Engineer: The target is an AtpZ/AtpI family protein from Shewanella: MSANEQVELAAVKRSMVMTQVVGLPGTIMIGFGIYGLWGYGRELHSFLADPINCYGLLAVGGLIALWESIKIIKLAKRRKQLEDQLAK

The starting design is a 92-residue minibinder: SPAERAFLRLAKRLYDIAVFVLELLERLRERLEEELEASGGTDPALAWKIRAIELLIAYFRYRIEEYEEVIEELEEEVEEEEEEEEEEEEED

Co-folded model of the target and the binder:
């Protein structure tokens, strides 16, 4: 087993954790945006009663979610490569 | 480490908010289904919204389950570092 590969695997796993934490606000924003547009957002908060604010949440949340998805896919592929190398 | 503990608290706060939003989305789905039934069950715009909400609910459930594992990993890292710091401080 290579010490460099184990160090890289740990770094990849840490990066995935960090990416998932940073990306969850994007997921939350998408949920609030949809609730505000299609539900009773004014019952929850006046910010969600304004459709422009809900569209803003969807746009920013969507960009964050897209960035997270792309980064997680790349990291997951690298993690699998390293795990396969270490298993052999 | 105070930074890792603060990060753990942030992650737990975000988890709670995500669960709250999931509950809001499930209530929204129920309301839209009631509206569809009241409209005679044939309004395609409502049917499409309900389908979209169901997919979003599934996405939230997946993210919440995934995030529970992230929180467990962060808790283990914080506990390990606190144990190492206590051992280093005891040398004096």
């Amino acid at each position: 087993m290579s010490a460099n590969e184990q160090v890289e695997l740990a770094a990849v796993k840490r990066s995935m954790v960090m990416t998932q934490v940073v990306g969850l606000p994007g997921t939350i924003m998408i949920g609030f945006g949809i609730y505000g547009l299609w539900g009773y957002g004014r019952e929850l908060h006046s910010f969600l009663a304004d459709p422009i604010n809900c569209y803003g949440l969807l746009a920013v949340g969507g960009l964050i979610a897209l960035w997270e998805s792309i980064k997680i896919i790349k990291l997951a592929k690298r993690r699998k490569q390293l795990e396969d190398q270490l298993a052999k | 480490s105070p930074a890792e503990r603060a990060f753990l608290r942030l992650a737990k706060r975000l988890y709670d908010i995500a669960v709250f939003v999931l509950e809001l989305l499930e209530r929204l789905r129920e309301r839209l289904e009631e509206e569809l039934e009241a409209s005679g069950g044939t309004d395609p715009a409502l049917a499409w919204k309900i389908r979209a909400i169901e997919l979003l609910i599934a996405y939230f459930r997946y993210r919440i389950e995934e995030y529970e594992e992230v929180i467990e990993e962060l808790e283990e890292e914080v506990e390990e570092e606190e144990e190492e710091e206590e051992e280093e401080e005891e040398e004096d």

Where do they meet?

Analyst: Two binder helices lie against a mostly helical, hydrophobic stretch of the target, running from V17 and V21 past I28 and G31 to the aromatics F32, Y35, W38 and Y40. The target's Q20, T27 and E68 offer polar partners. All structures and binding effects here are computed, and would need experiments to confirm them. Each round mutates the best design so far, called the template.

Engineer: Imagine a binder differing from the start only by L24W, A52Y and E77Q. How would its affinity compare?

Analyst: Predicted affinity is far lower. In helix 1, W24 keeps the leucine's contacts with target F32 and Y35 and adds L44, while binder F20 loses both F32 and L44. In helix 2, Y52 adds target I34 to W38, and Q77 drops a faint contact with target R14. The larger rings may crowd the interface, though no mutation is isolated.

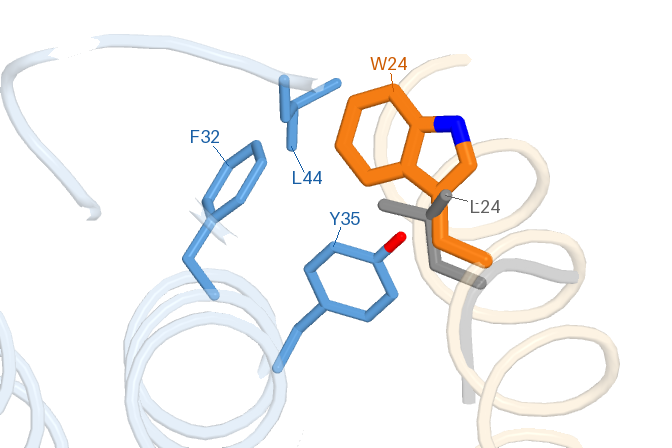
L24W beside target F32, Y35 and L44, with the old side chain gray, the new one orange and target residues blue. Here and below, any dashes link polar atoms that lie close in one sampled model; the description keeps to bonds found in a majority of the models.

Engineer: Tell me plainly whether L56F with Y59W helps or harms.

Analyst: Neither, in the predictions, so the template stays. In helix 2, F56 spreads from target I34 onto I30 and G31. W59 reaches target I30 but gives up the tyrosine's hydrogen bond to T27, and binder E66 loses target Q20. Added hydrophobic contact may offset the polar losses.

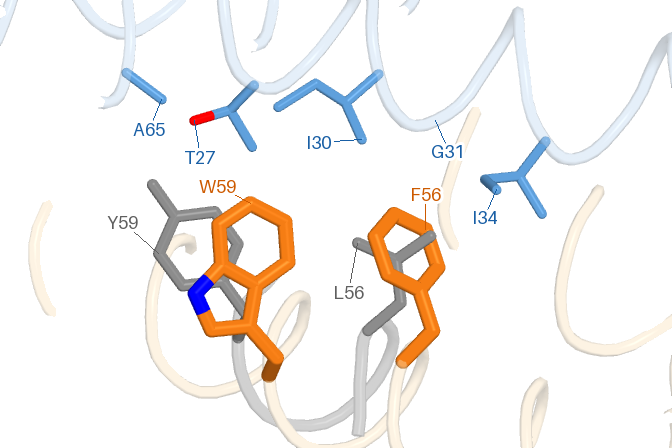
L56F and Y59W with target T27, I30, G31, I34 and A65.

Engineer: Do I53V and E66Q make the binder less effective?

Analyst: No, it is predicted to be about equally effective, and neither is kept. The smaller V53 still rests on target W38. Q66 stays against target Q20 without the glutamate's hydrogen bond, suggesting that bond is dispensable.

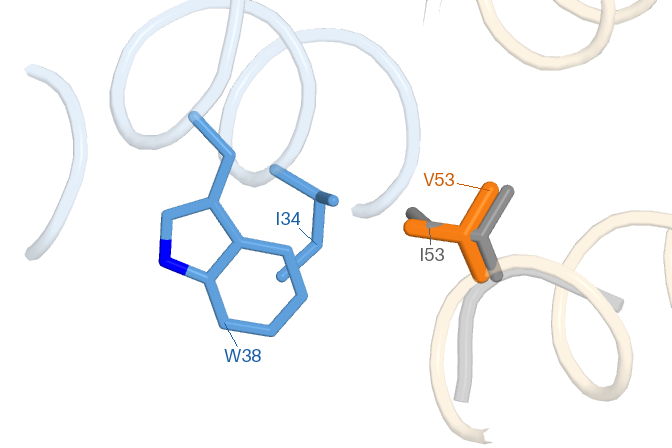
I53V with target I34 and W38.

Engineer: Does L14K improve binding, or is it a liability?

Analyst: It's a predicted liability. This helix 1 leucine sits against target P25 and I28. Lysine keeps P25 and hydrogen-bonds to the backbone of target V21, but loses I28, while binder E66 loses target Q20. A charged tip probably suits this greasy patch poorly.

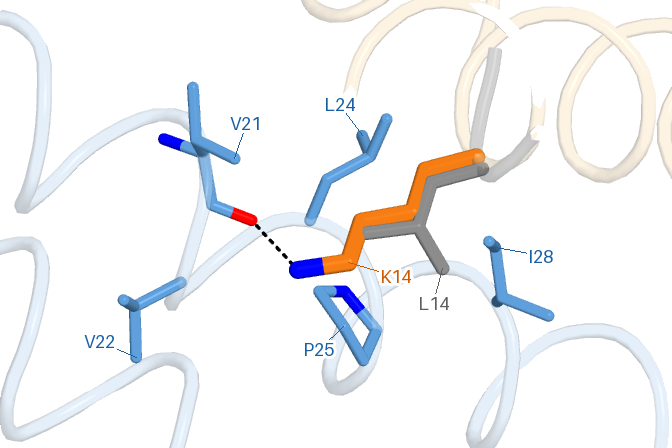
L14K with target V21, V22, L24, P25 and I28.

Engineer: What happens to binding with E35Q?

Analyst: Nothing much is predicted to change, and the template stands. Either side chain at this helix 1 position only grazes target Y40, so its charge seems unimportant.

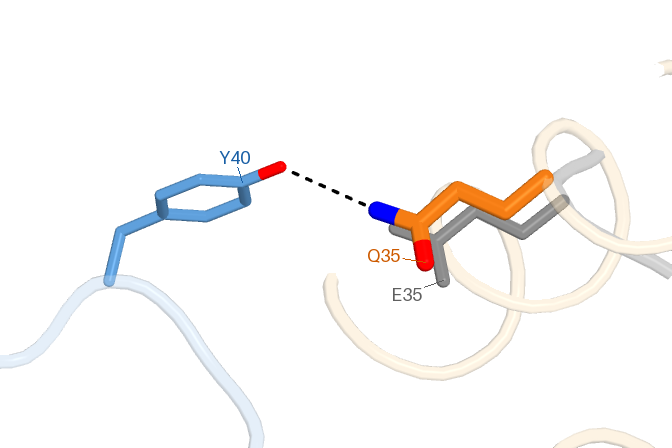
E35Q near target Y40.

Engineer: Suppose the only differences are L28D and L32I. How does affinity compare?

Analyst: It is expected to be lower. Binder L28 lies against target Y35 and W38, and aspartate retains only Y35. I32 loses the leucine's marginal touch on W38. Putting a short, charged group against aromatic rings is the likelier cost, though the mutations come together.

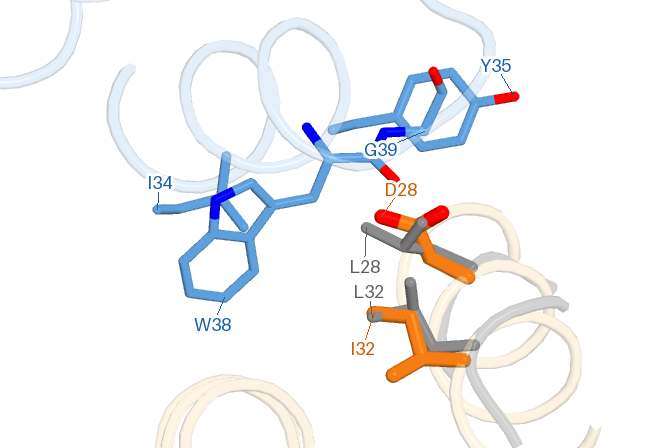
L28D and L32I with target I34, Y35, W38 and G39.

Engineer: Do V21P and L28M help or harm?

Analyst: They harm predicted binding badly. M28 preserves the contacts with target Y35 and W38, and P21 adds target I28 to G31 and F32. Elsewhere, binder E4 gains a salt bridge to target R14, while binder I17 loses F32 and E66 loses Q20. Proline lacks the backbone NH a helix relies on, so distortion of helix 1 is plausible.

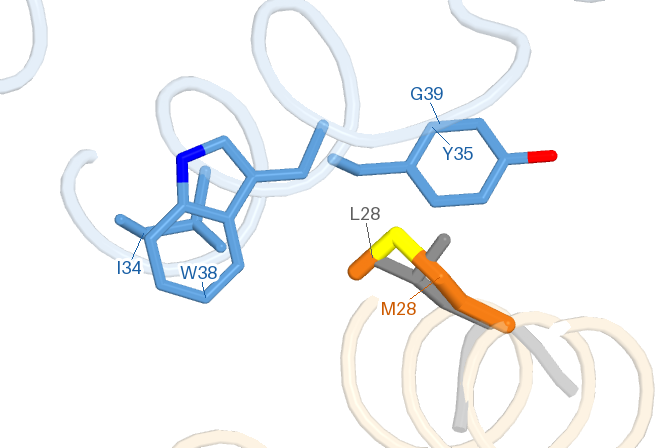
L28M with target I34, Y35, W38 and G39.

Engineer: Is the binder less effective with L25N, A52V and E91H?

Analyst: No, it is predicted to be more effective, and this becomes the template. Binder L25 only skims target G31 and I34, whereas N25 hydrogen-bonds to the G31 backbone, which glycine leaves accessible. V52 puts a larger side chain against target W38, and loop position 91 has no lasting contact either way. Binder L56 gains target G31, while binder L24 loses F32. The new bond and a snugger fit at W38 could both contribute.

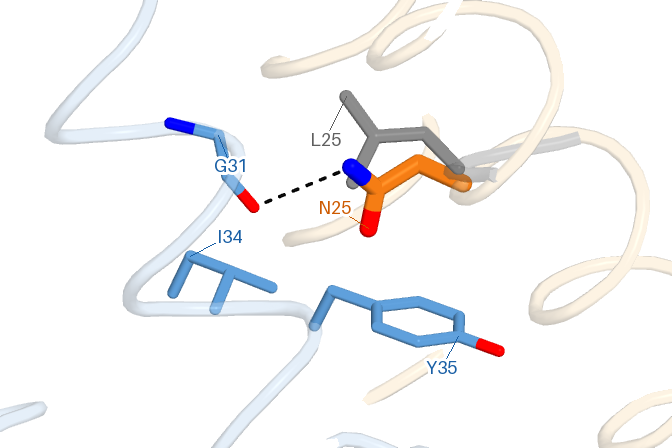
L25N with target G31, I34 and Y35.

Engineer: Is E73A an improvement or a liability?

Analyst: It is computed to be neutral and isn't kept. This helix 2 glutamate just brushes target V17, so alanine has little to lose.

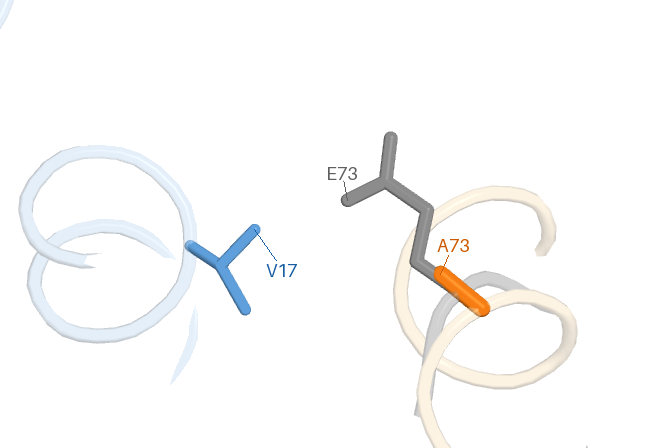
E73A near target V17.

Engineer: What happens if we go with F7Y, E66N and V70K?

Analyst: Predicted binding gets weaker. Y7 keeps target M18 and V21. N66 escapes the like charge of target E68 but loses Q20, and K70 moves from target Q20 to V17. Binder I17 and L56 also lose target F32 and G31 respectively, though binder L24 regains F32. Letting go of Q20 at both positions may matter, but the blame can't be divided.

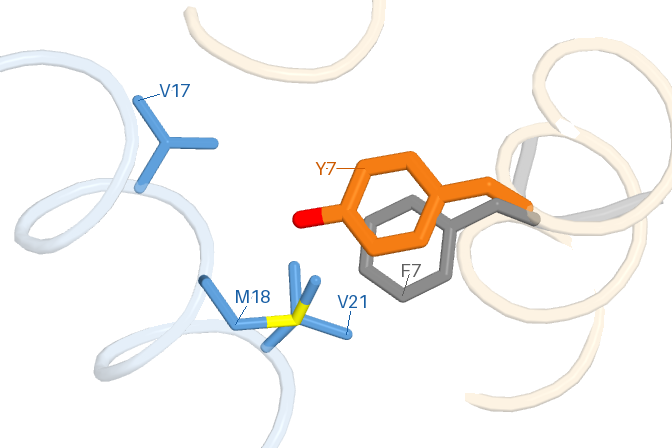
F7Y with target V17, M18 and V21.

Engineer: Picture the template with V21M, K49I and R63H. Where does its affinity stand?

Analyst: Far lower, by prediction. M21 keeps target G31 and F32, and I49 keeps W38. In helix 2, H63 hydrogen-bonds to target T27 and E68, but lacks the arginine's salt bridge to E68 and bond to the Q20 backbone. Despite gains elsewhere, binder F7 loses target M18, and L14 and A18 lose I28. Histidine is mostly uncharged, and methionine may be too long opposite a glycine; either could hurt.

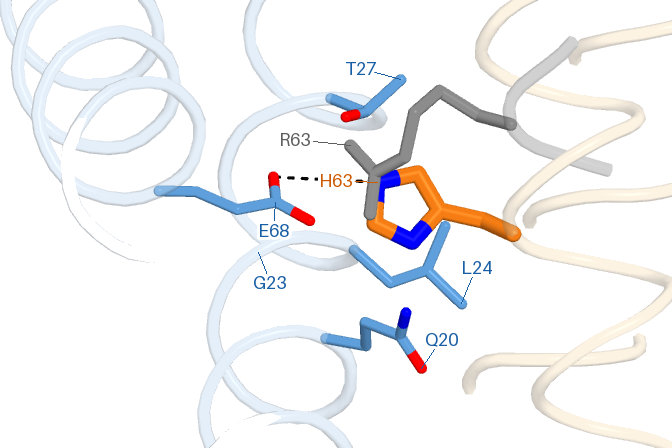
R63H with target Q20, G23, L24, T27 and E68.

Engineer: Plainly, do F7Y and F60H help or harm?

Analyst: They are predicted to harm. Y7 holds target M18 but loses V21. In mid-interface, binder F60 covers target T27 and G31; histidine hydrogen-bonds to the T27 backbone but leaves G31. Both rings become more polar, which may suit these surfaces less well. F7Y appears in two weaker designs, but never alone.

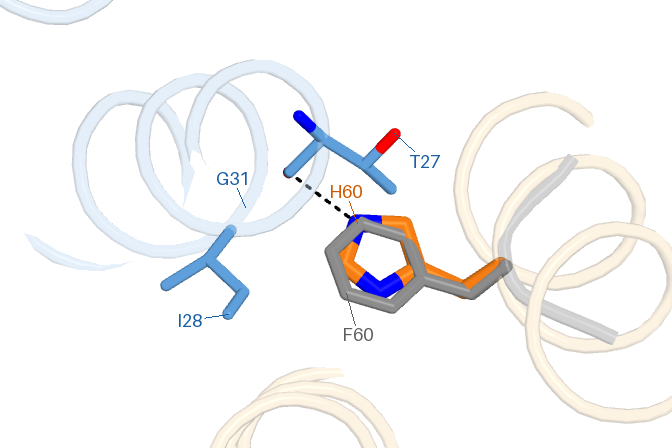
F60H with target T27, I28 and G31.

Engineer: Does Y67Q make the binder less effective?

Analyst: No, it's more effective in the predictions, and joins the template. The helix 2 tyrosine touches target V21 and L24, while glutamine touches only L24. Binder L14 gains target L24 and F60 gains target I28, though binder I17 loses F32. Removing the bulky ring may let its neighbours settle closer.

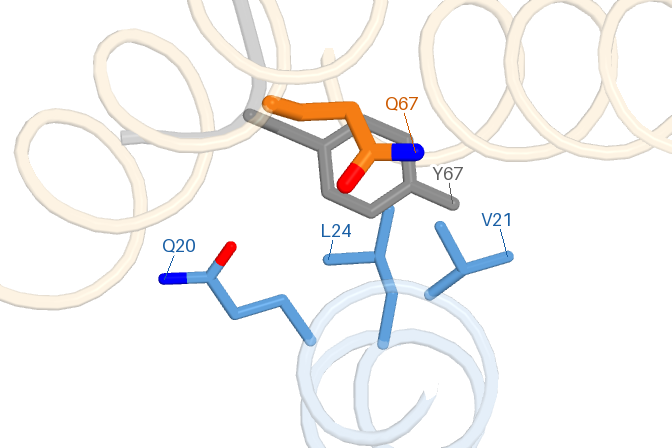
Y67Q with target Q20, V21 and L24.

Engineer: Do R31D and V70N improve binding, or are they a liability?

Analyst: They improve predicted binding, and both carry forward. Binder R31 simply leans on target Y40, whereas aspartate also hydrogen-bonds to it. V70 leans on target Q20, whereas asparagine hydrogen-bonds to it and touches V17. Short polar groups seem to suit these partners at opposite ends of the site, though their shares are unknown.

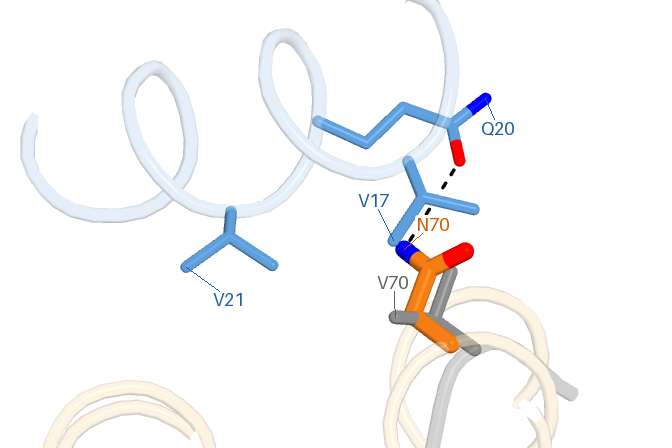
V70N with target V17, Q20 and V21.

Engineer: What happens with N25L, V52A and N70V?

Analyst: Binding is expected to weaken, so the template holds. These restore the starting residues, removing the hydrogen bonds to the target's G31 backbone and Q20 and shrinking the side chain against W38. Binder L56 also loses G31. That supports the three as a set, without singling one out.

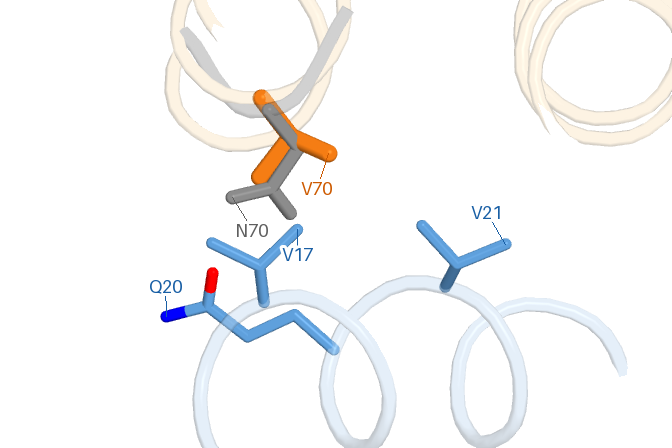
N70V with target V17, Q20 and V21.

Engineer: How would affinity compare with just A11R and L14M changed?

Analyst: It comes out lower in the predictions. R11 touches target V21, as the alanine does. Binder L14 spans target V21, L24, P25 and I28, but methionine retains only P25. Binder F7 and L74 lose target V21 and V17 respectively, while Q67 gains a bond to the Q20 backbone. As with lysine, an unbranched chain at 14 seems to fit less well, although R11 may contribute.

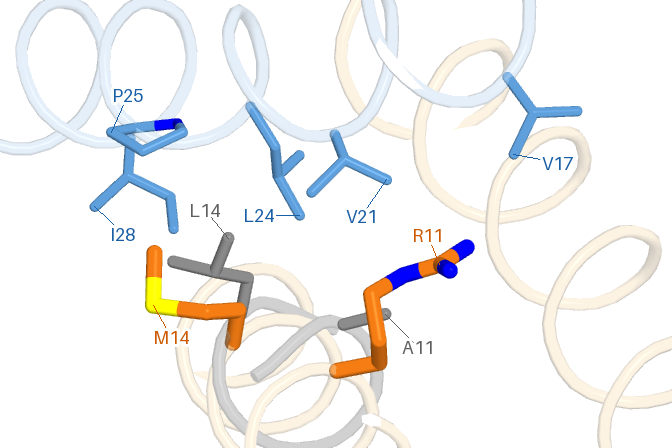
L14M and A11R with target V17, V21, L24, P25 and I28.

Engineer: Do L24N, K49E and L56A help or harm?

Analyst: They do great harm to predicted binding. N24 keeps target Y35 and adds L44, and E49 stays on W38. A56 loses target G31 and scarcely reaches I34. Binder L14, W48 and F60 lose target L24, W38 and I28 respectively. Replacing both leucines probably strips hydrophobic bulk from the interface, and the charge reversal beside W38 may add to the cost.

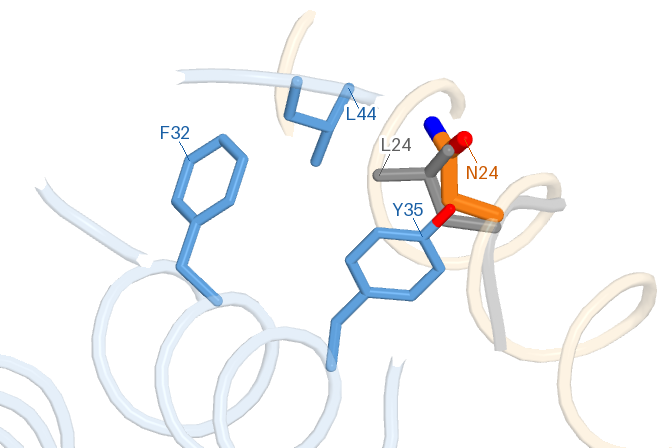
L24N with target F32, Y35 and L44.

Engineer: Is the binder less effective with I53G and L74Y?

Analyst: Yes, it is predicted to be less effective. G53 loses target W38, which valine preserves, and glycine tends to destabilize helices. Y74 shifts from target V17 to R14. Binder L14, N25 and L56 also lose contacts. Either mutation could be loosening helix 2.

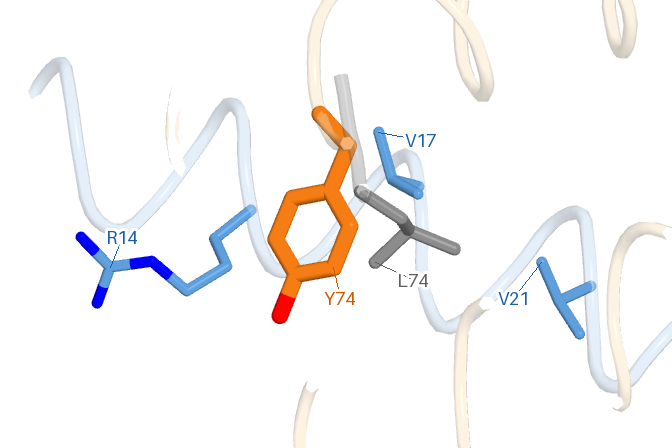
L74Y with target R14, V17 and V21.

Engineer: Does F7L improve binding, or is it a liability?

Analyst: Neither; it is neutral in the predictions and isn't adopted. Leucine keeps target M18 and V21 but loses V22, while binder L10 picks up target V21. An aromatic ring appears unnecessary here.

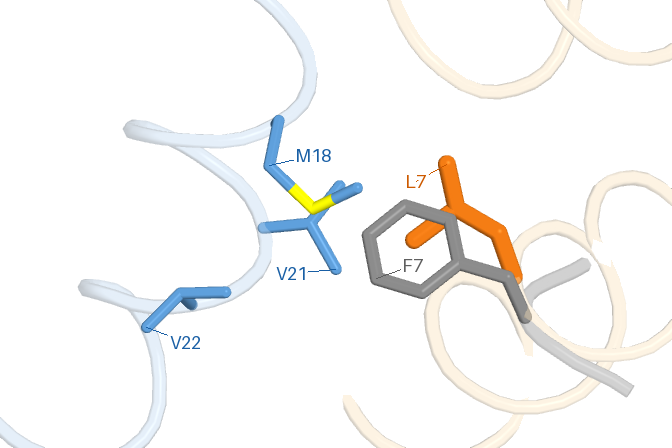
F7L with target M18, V21 and V22.

Engineer: Which design is best overall?

Analyst: The template carrying L25N, R31D, A52V, Y67Q, V70N and E91H. It is predicted to bind far better than the start, with a confidently modelled interface. Its sequence is: SPAERAFLRLAKRLYDIAVFVLELNERLREDLEEELEASGGTDPALAWKIRVIELLIAYFRYRIEEQEENIEELEEEVEEEEEEEEEEEEHD

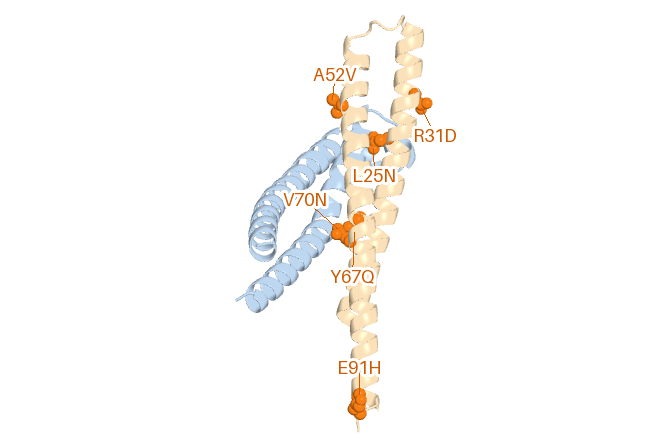
The whole final complex, with the target pale blue, the binder pale orange and side chains that differ from the start as orange spheres.

Engineer: So what does this target want from a binder?

Analyst: The predictions favor a closely fitted hydrophobic core. On helix 1, that means F or L at 7, L14 against the target's P25 and I28, V21 over its G31, and L24 and L28 against its Y35. On helix 2, they favor V52 and I or V at 53 against target W38, with substantial nonpolar side chains at 56 and 60.

They also favor polar groups with specific partners: binder N25 for the target's G31 backbone, D31 for Y40, N70 for Q20, and R63 for T27 and E68. The clearest single gain is glutamine in place of tyrosine at binder position 67, while binder positions 35 and 73 seem to matter little.

They disfavor lysine at binder position 14. More tentatively, since these mutations come in groups, they argue against proline or glycine in the helices, large rings at 24 and 52, and polar or tiny replacements for the core leucines.